# An antibody Fv against a TFIIS family protein

The starting design is an antibody Fv that sits along a helix and the adjoining loop of its target, a transcription elongation factor (TFIIS) family protein from Camelineae. All structures and changes in binding described here are computed, not measured.

Target: MAFSDDLPPPPRVNDHVKTRRNRKRRTIKTKQLEELISTATRAAHVARDKGFYIVSPEAIQCVEILRHMRTLPLNARLITKTDGLRVLLFLSKNGNPKIRSESKAVIDHWKSILHTKVH

Starting design: VH: QVQLVQSGAEVKKPGSSVKVSCKASGGTFNGYGVHWVRQAPGQGLEWMGIIGIVDGETYYNQRFKGRVTITADESTSTAYMELSSLRSEDTAVYYCARGGDSYSSVTALAVWGQGTLVTVSS VL: DIVMTQTPLSLSVTPGQPASISCRSSQSLDSTKHYTYLHWYLQKPGQSPQLLIYEVSNRFSGVPDRFSGSGSGTDFTLKISRVEAEDVGVYYCMQLLQYPKTFGQGTKLEIK

Here is the predicted structure of the unmutated complex.
């Protein structure tokens, strides 16, 4: 009765993870981004050489990863360090129609990040 | 083991067309692309293009600039390559090929047909 | 188009001796750090090409372990530790990083 009946305490302990606040806005690690790029690229190459463009499991996997990459909290250094724009440019020219359009969407988003002006 | 069996040798006149067939025996092309590669006498290998058997999508080497047409008949597990407006320089052995069975070897041309000699002469 | 350059174009080897074939690409064949799109083929006299090594260093099924591949980026090597009579033919490297797929000019291996 001392703890729970007297007062529902404000969740003070739960809200004091200050260094982890806004976790969705933290950048991912270089290795994590490299793995996403590598997996998407490999899946696209396999789909291309199988001749399945849209419906193959590998083409679907590639599109899902590209869509995920568009939502990642990245910074300019990470994009440059992974050489990701070169790989995405390759996919935007050499993938199936859906892979090409999704790759272009990621490129546009990442270029916006690279050209973001600091206030 | 899948084998790729191609149609027999052909002799053609300049300006005509040739259509080479490639049939999967002991398996199918389902889940694979069929690639075409040619080799002029005494020369190296030249990639011509690919077809996806399931969706019929093609990609052609621009070197052939609309002269090559690759098609497939999924029901017979057969791919075809047609080369039009033939010239003497098109005299070559034409191969069909498919990728390997594993994720790691599927991007390499692991299975080859026996080749089809096409001779273009007046 | 990615240009593939092989050296030497011809090689004559005493049986039991090593052989080495170089392949250079006009641009890097590394797609990412994990994948490099370079393959080796052997075309024996009168035969279709056969896959020898895929993705730089992986021996295809049934290929003897005297064959090995190495390299990265733009520079690749096929080695035969002890040449045998059955190894005669023309060796090709091929890139598949991008279409059109392209081959080297070939290296003819002969027995002395």

Numbering is sequential along each chain, and binder residues are marked VH or VL. CDR-L1 follows the target helix from E34 to H45, CDR-H3 covers target R42 and V46, and CDR-L3 meets target R48 and D49. CDR-H2 reaches the target loop that runs from K50 to I54. Each round compares one swap with the incumbent, the best design so far.

## The target loop and the helix before it

Round 1 tries VH Y32Q in CDR-H1, where the tyrosine only grazes target K50. Our model suggests that the swap has little effect on recognition of the target, so the starting design stays the incumbent. The glutamine just brushes target D49, and probably neither side chain contributes much.

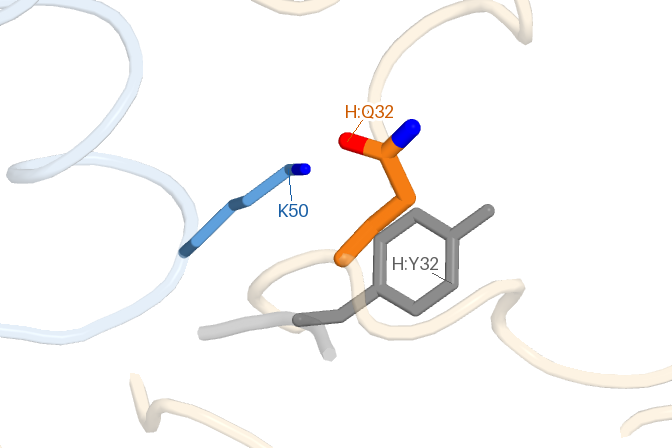
VH Y32Q beside target K50, with the old side chain in gray, the new one in orange and the target in blue. Throughout, dashed lines are the polar contacts of just the one model drawn; the discussion ignores those that don't recur across predictions.

Round 2 tries VH G52W in CDR-H2, where the glycine lightly touches target K50 and G51. With this swap, the complex is predicted to weaken greatly. No reliable pose emerges, but the likely problem is that tryptophan needs more room than the target loop leaves.

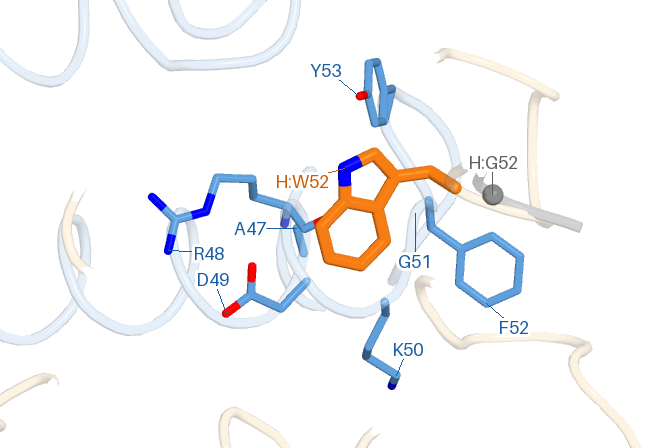
VH G52W laid onto the incumbent's pose, with target A47 through Y53.

Round 3 tries VL Y35E, replacing a CDR-L1 ring that rests against target R42. Predicted effect: much weaker binding to the target. The variant cannot be placed with confidence. Glutamate could in principle pair with arginine, so the result suggests that a broad ring matters more here than an opposite charge.

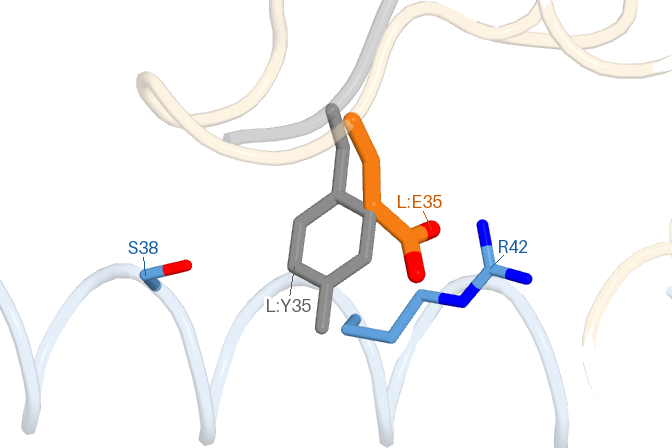
VL Y35E laid onto the incumbent's pose, with target S38 and R42.

Round 4 returns to the glycine near target K50 and G51 with VH G52Q. Our read of the prediction: probably a large loss in affinity. The pose is again uncertain. Glutamine is slimmer and more flexible than tryptophan, which suggests that even moderate bulk is hard to fit.

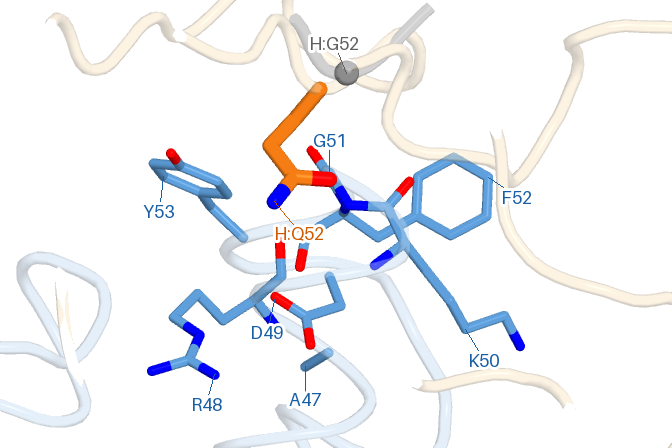
VH G52Q laid onto the incumbent's pose, with target A47 through Y53.

Round 5 tries VL K33T in CDR-L1, where the lysine lies against target E34 and forms a salt bridge with it. Our model suggests that the swap severely hinders recognition. It gives no dependable pose, but a short, neutral threonine could supply neither the reach nor the charge of lysine.

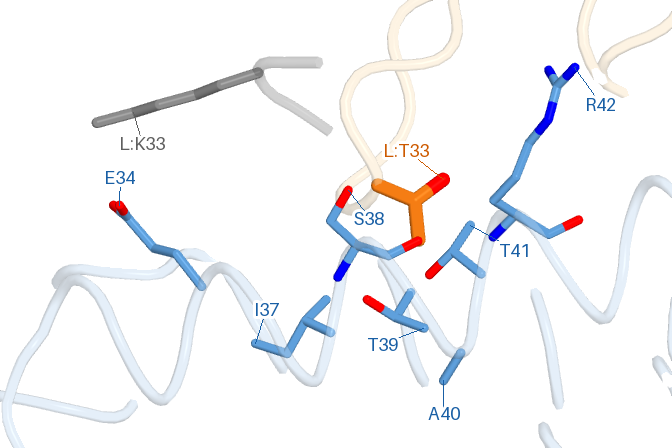
VL K33T laid onto the incumbent's pose, with target E34 and I37 through R42.

## Around target R42 and R48

Round 6, still on the starting design, tries VH Y103G in CDR-H3. The tyrosine contacts target R42, V46 and E58, while its backbone hydrogen-bonds to that arginine. Owing to the swap, the complex is expected to weaken. The new contacts are unresolved. Glycine presumably gives up the ring's packing and may also loosen the loop.

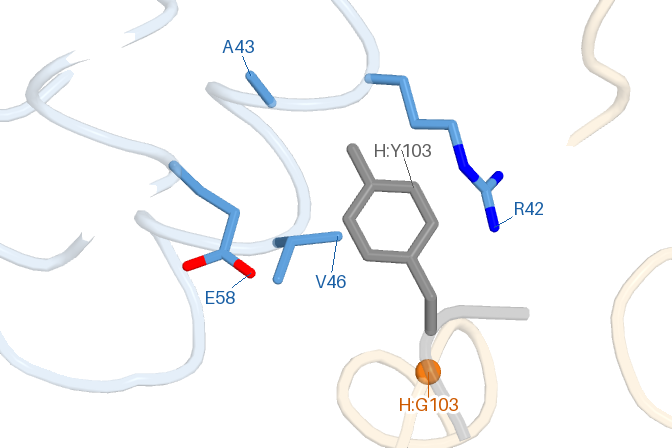
VH Y103G with target R42, A43, V46 and E58.

Round 7 tries VL Y37S in CDR-L1. This tyrosine hydrogen-bonds to target R42 and leans on both that residue and target H45. Computed effect: binding to the target falls sharply. No clear pose results. Serine keeps a hydroxyl, but probably holds it too far from the helix and offers little surface for packing.

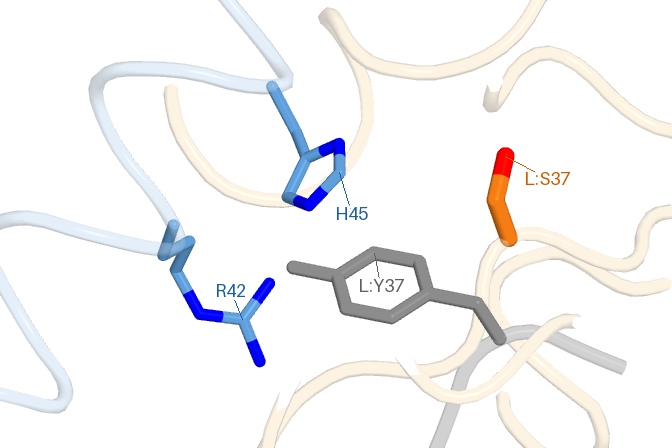
VL Y37S with target R42 and H45.

Round 8 tries VL Y35Q, revisiting the ring that lies against target R42. The prediction reads as a large drop in affinity, with no trustworthy pose. Since neutral glutamine fares poorly as well as glutamate, the missing ring is a likelier explanation than charge.

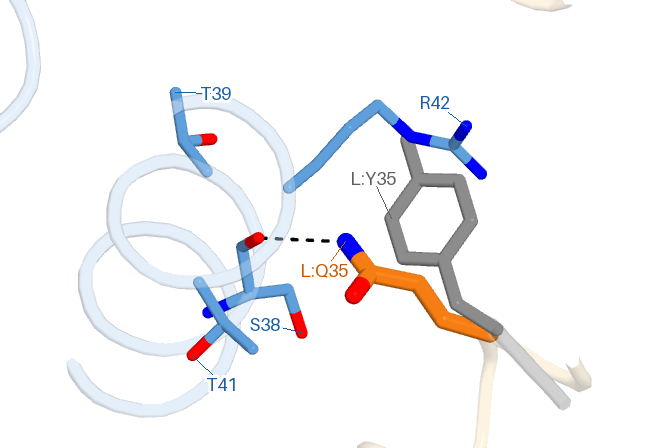
VL Y35Q with target S38, T39, T41 and R42.

Round 9 tries VL Y99G in CDR-L3, where the tyrosine sits against target R48 and hydrogen-bonds to target D49. Our model suggests that recognition suffers badly. The variant has no well-defined pose, plausibly because glycine removes both the ring and the hydroxyl that engage this end of the helix.

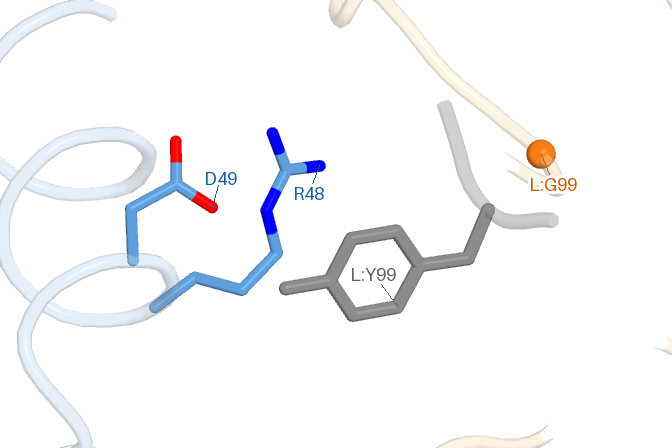
VL Y99G with target R48 and D49.

Round 10 tries VL E55T, at a CDR-L2 glutamate that forms a salt bridge with target R42. With this swap, the modelled complex becomes far weaker, and the starting design remains the incumbent. Although the pose is unsettled, the likely cost is that the arginine loses a negatively charged partner.

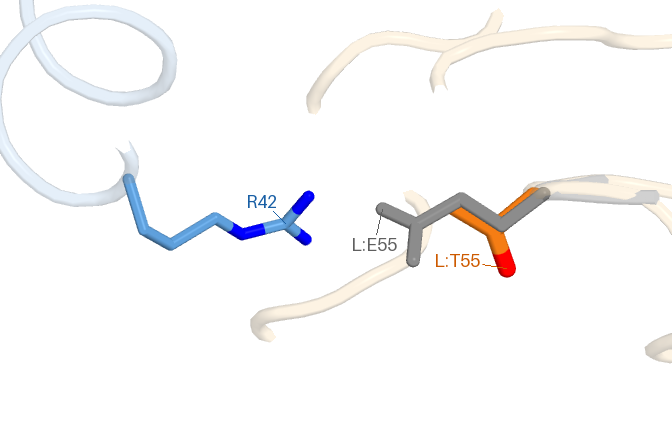
VL E55T laid onto the incumbent's pose, with target R42.

## The flanks at CDR-H2 and CDR-L1

Round 11 tries VH E57I in CDR-H2, where the glutamate scarcely reaches target G51. Predicted effect: stronger binding, and the variant becomes the incumbent. The isoleucine packs against target F52, and across the interface VL T32 gains contact with target T41. A hydrophobic side chain probably suits the phenyl ring better than a carboxylate, which prefers water.

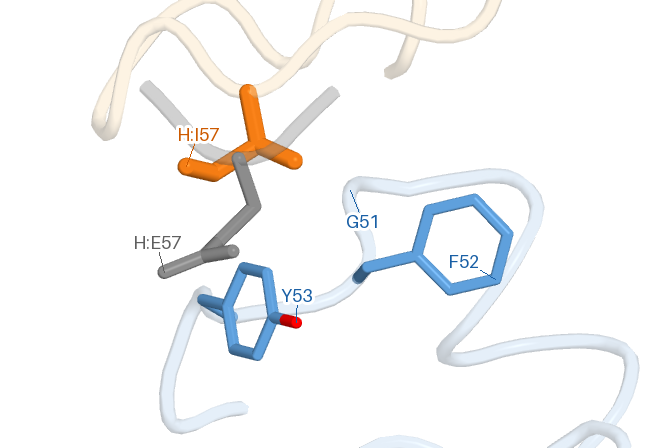
VH E57I with target G51, F52 and Y53.

Round 12 tries VL H34K in CDR-L1. In the incumbent, this histidine makes only slight contact with target S38. Our read of the prediction: probably a gain in affinity, so the swap is carried forward with VH E57I. The lysine forms a salt bridge with target E35, while VL T32 loses its contact with target T41. The gain likely comes from matching the target's acidic E34 and E35 with neighboring lysines.

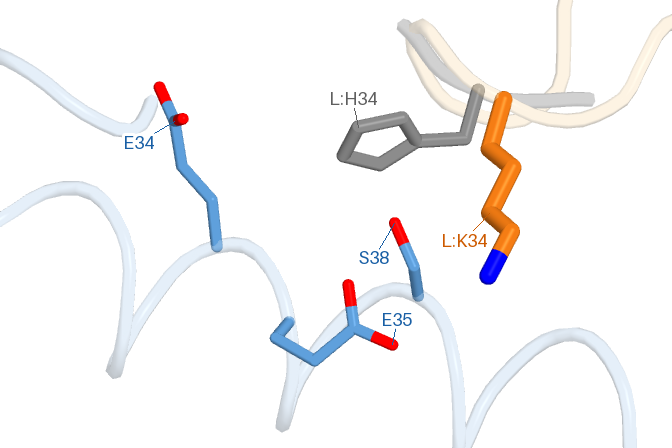
VL H34K with target E34, E35 and S38.

Round 13 tries VL S31L, also in CDR-L1, where the serine hydrogen-bonds through its backbone to target R86. Our model suggests that the swap enhances recognition, and it joins the incumbent. Leucine keeps the backbone bond and settles against target T41, V87 and F90, a largely nonpolar patch that serine is probably too small to cover.

Other contacts shift too. VH G33 gains a backbone hydrogen bond with target D49, VH D55 meets target F52, and VL T32 meets target V87. VL Y37 loses its hydrogen bond and packing with target R42.

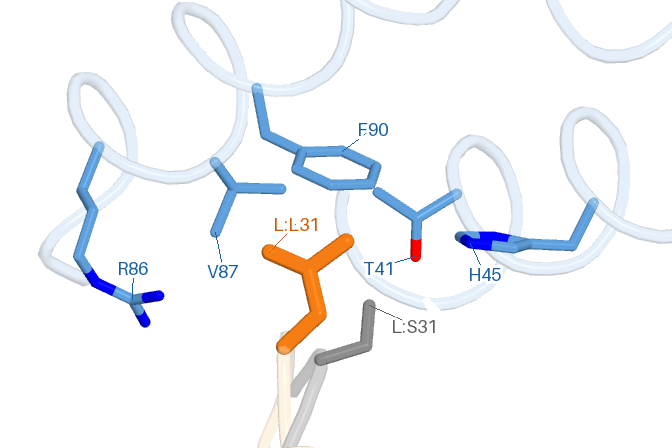
VL S31L with target T41, H45, R86, V87 and F90.

Round 14 tries VL L31E, replacing the leucine that now covers target T41, V87 and F90. Owing to this swap, the complex is predicted to weaken greatly, so leucine stays. Glutamate keeps the backbone bond to target R86, touches target T41, H45 and F90, and hydrogen-bonds to the histidine, but no longer packs against target V87.

VL Y37 and VL L97 lose their hydrogen bonds to target H45, and VL L97 also leaves target F90, while VH Y59 gains contact with target Y53. The likely cost is a charge on a nonpolar patch, together with disruption of the neighboring bonds.

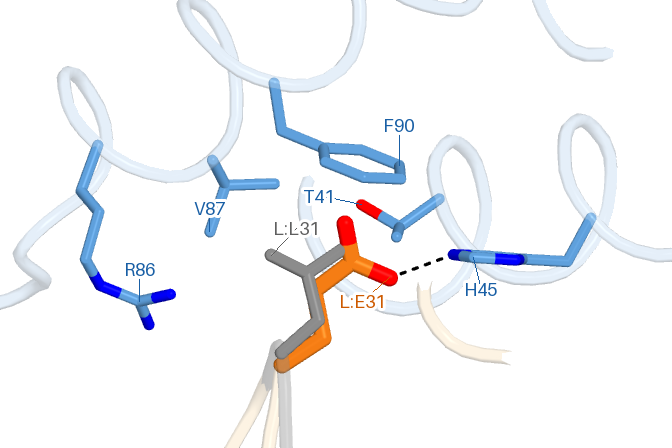
VL L31E with target T41, H45, R86, V87 and F90.

## CDR-H2 along the target loop

Round 15 tries VH G52Y, at the glycine that skims target K50 and G51. Computed effect: weaker binding, so glycine stays. The tyrosine lies against target R48 and Y53 and hydrogen-bonds to the arginine's backbone. However, VH Y103 and VH S104 lose their backbone bonds to target R42, and VL Y37 loses its bond to target H45. Making room for the ring appears to shift the Fv, consistent with the crowding inferred for tryptophan and glutamine.

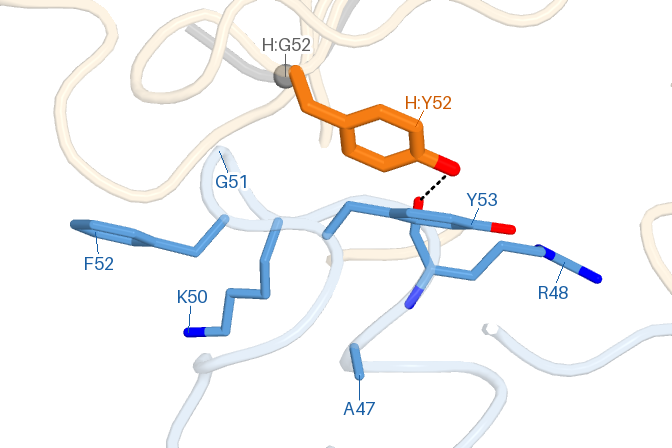
VH G52Y with target A47, R48 and K50 through Y53.

Round 16 tries VH D55S. The aspartate rests on target F52 and hydrogen-bonds to the backbone of target Y53, while its own backbone pairs with that of target G51. The prediction points to a loss in affinity, and the incumbent stands. Serine bonds only to the backbone of target G51. Nearby, VH V54 moves from target F52 to Y53, VH I57 moves from target I54 to F52, and VL Y99 picks up target F52. The aspartate probably helps keep the two loops aligned.

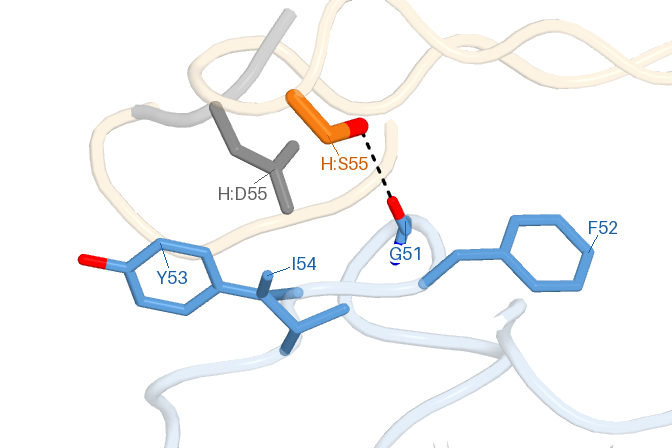
VH D55S with target G51, F52, Y53 and I54.

## The whole interface

The best design overall carries VH E57I, VL H34K and VL S31L. It is predicted to bind far better than the starting design, and its interface is modelled with confidence.

Final design: VH: QVQLVQSGAEVKKPGSSVKVSCKASGGTFNGYGVHWVRQAPGQGLEWMGIIGIVDGITYYNQRFKGRVTITADESTSTAYMELSSLRSEDTAVYYCARGGDSYSSVTALAVWGQGTLVTVSS VL: DIVMTQTPLSLSVTPGQPASISCRSSQSLDLTKKYTYLHWYLQKPGQSPQLLIYEVSNRFSGVPDRFSGSGSGTDFTLKISRVEAEDVGVYYCMQLLQYPKTFGQGTKLEIK

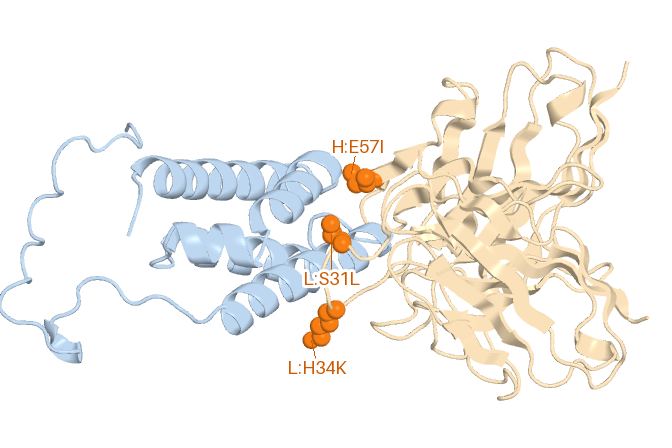
The final complex, with the target in pale blue, the binder in pale orange and the side chains from VH E57I, VL H34K and VL S31L as orange spheres.

## What this target wants from a binder

Along the helix, the predictions favor aromatic packing backed by complementary charge. Target R42 takes the rings of VH Y103 and VL Y35 and the acid of VL E55. VL Y37 engages target H45, and VL Y99 spans target R48 and D49. Lysines at VL 33 and VL 34 suit target E34 and E35.

On the flanks, the predictions favor aliphatic side chains: leucine at VL 31 over target T41, V87 and F90, and isoleucine at VH 57 against the loop, where it contacts target I54 in the final design. Close backbone pairing with that loop appears best served by glycine at VH 52 and aspartate at VH 55. VH 32 accepts either tyrosine or glutamine.

The predictions argue against adding bulk at VH 52, placing an acid at VL 31, removing the charge at VL 33 or VL 55, or trading the tyrosines that face the helix for small or polar residues. A new hydrogen bond is not enough to favor a swap that displaces established contacts elsewhere.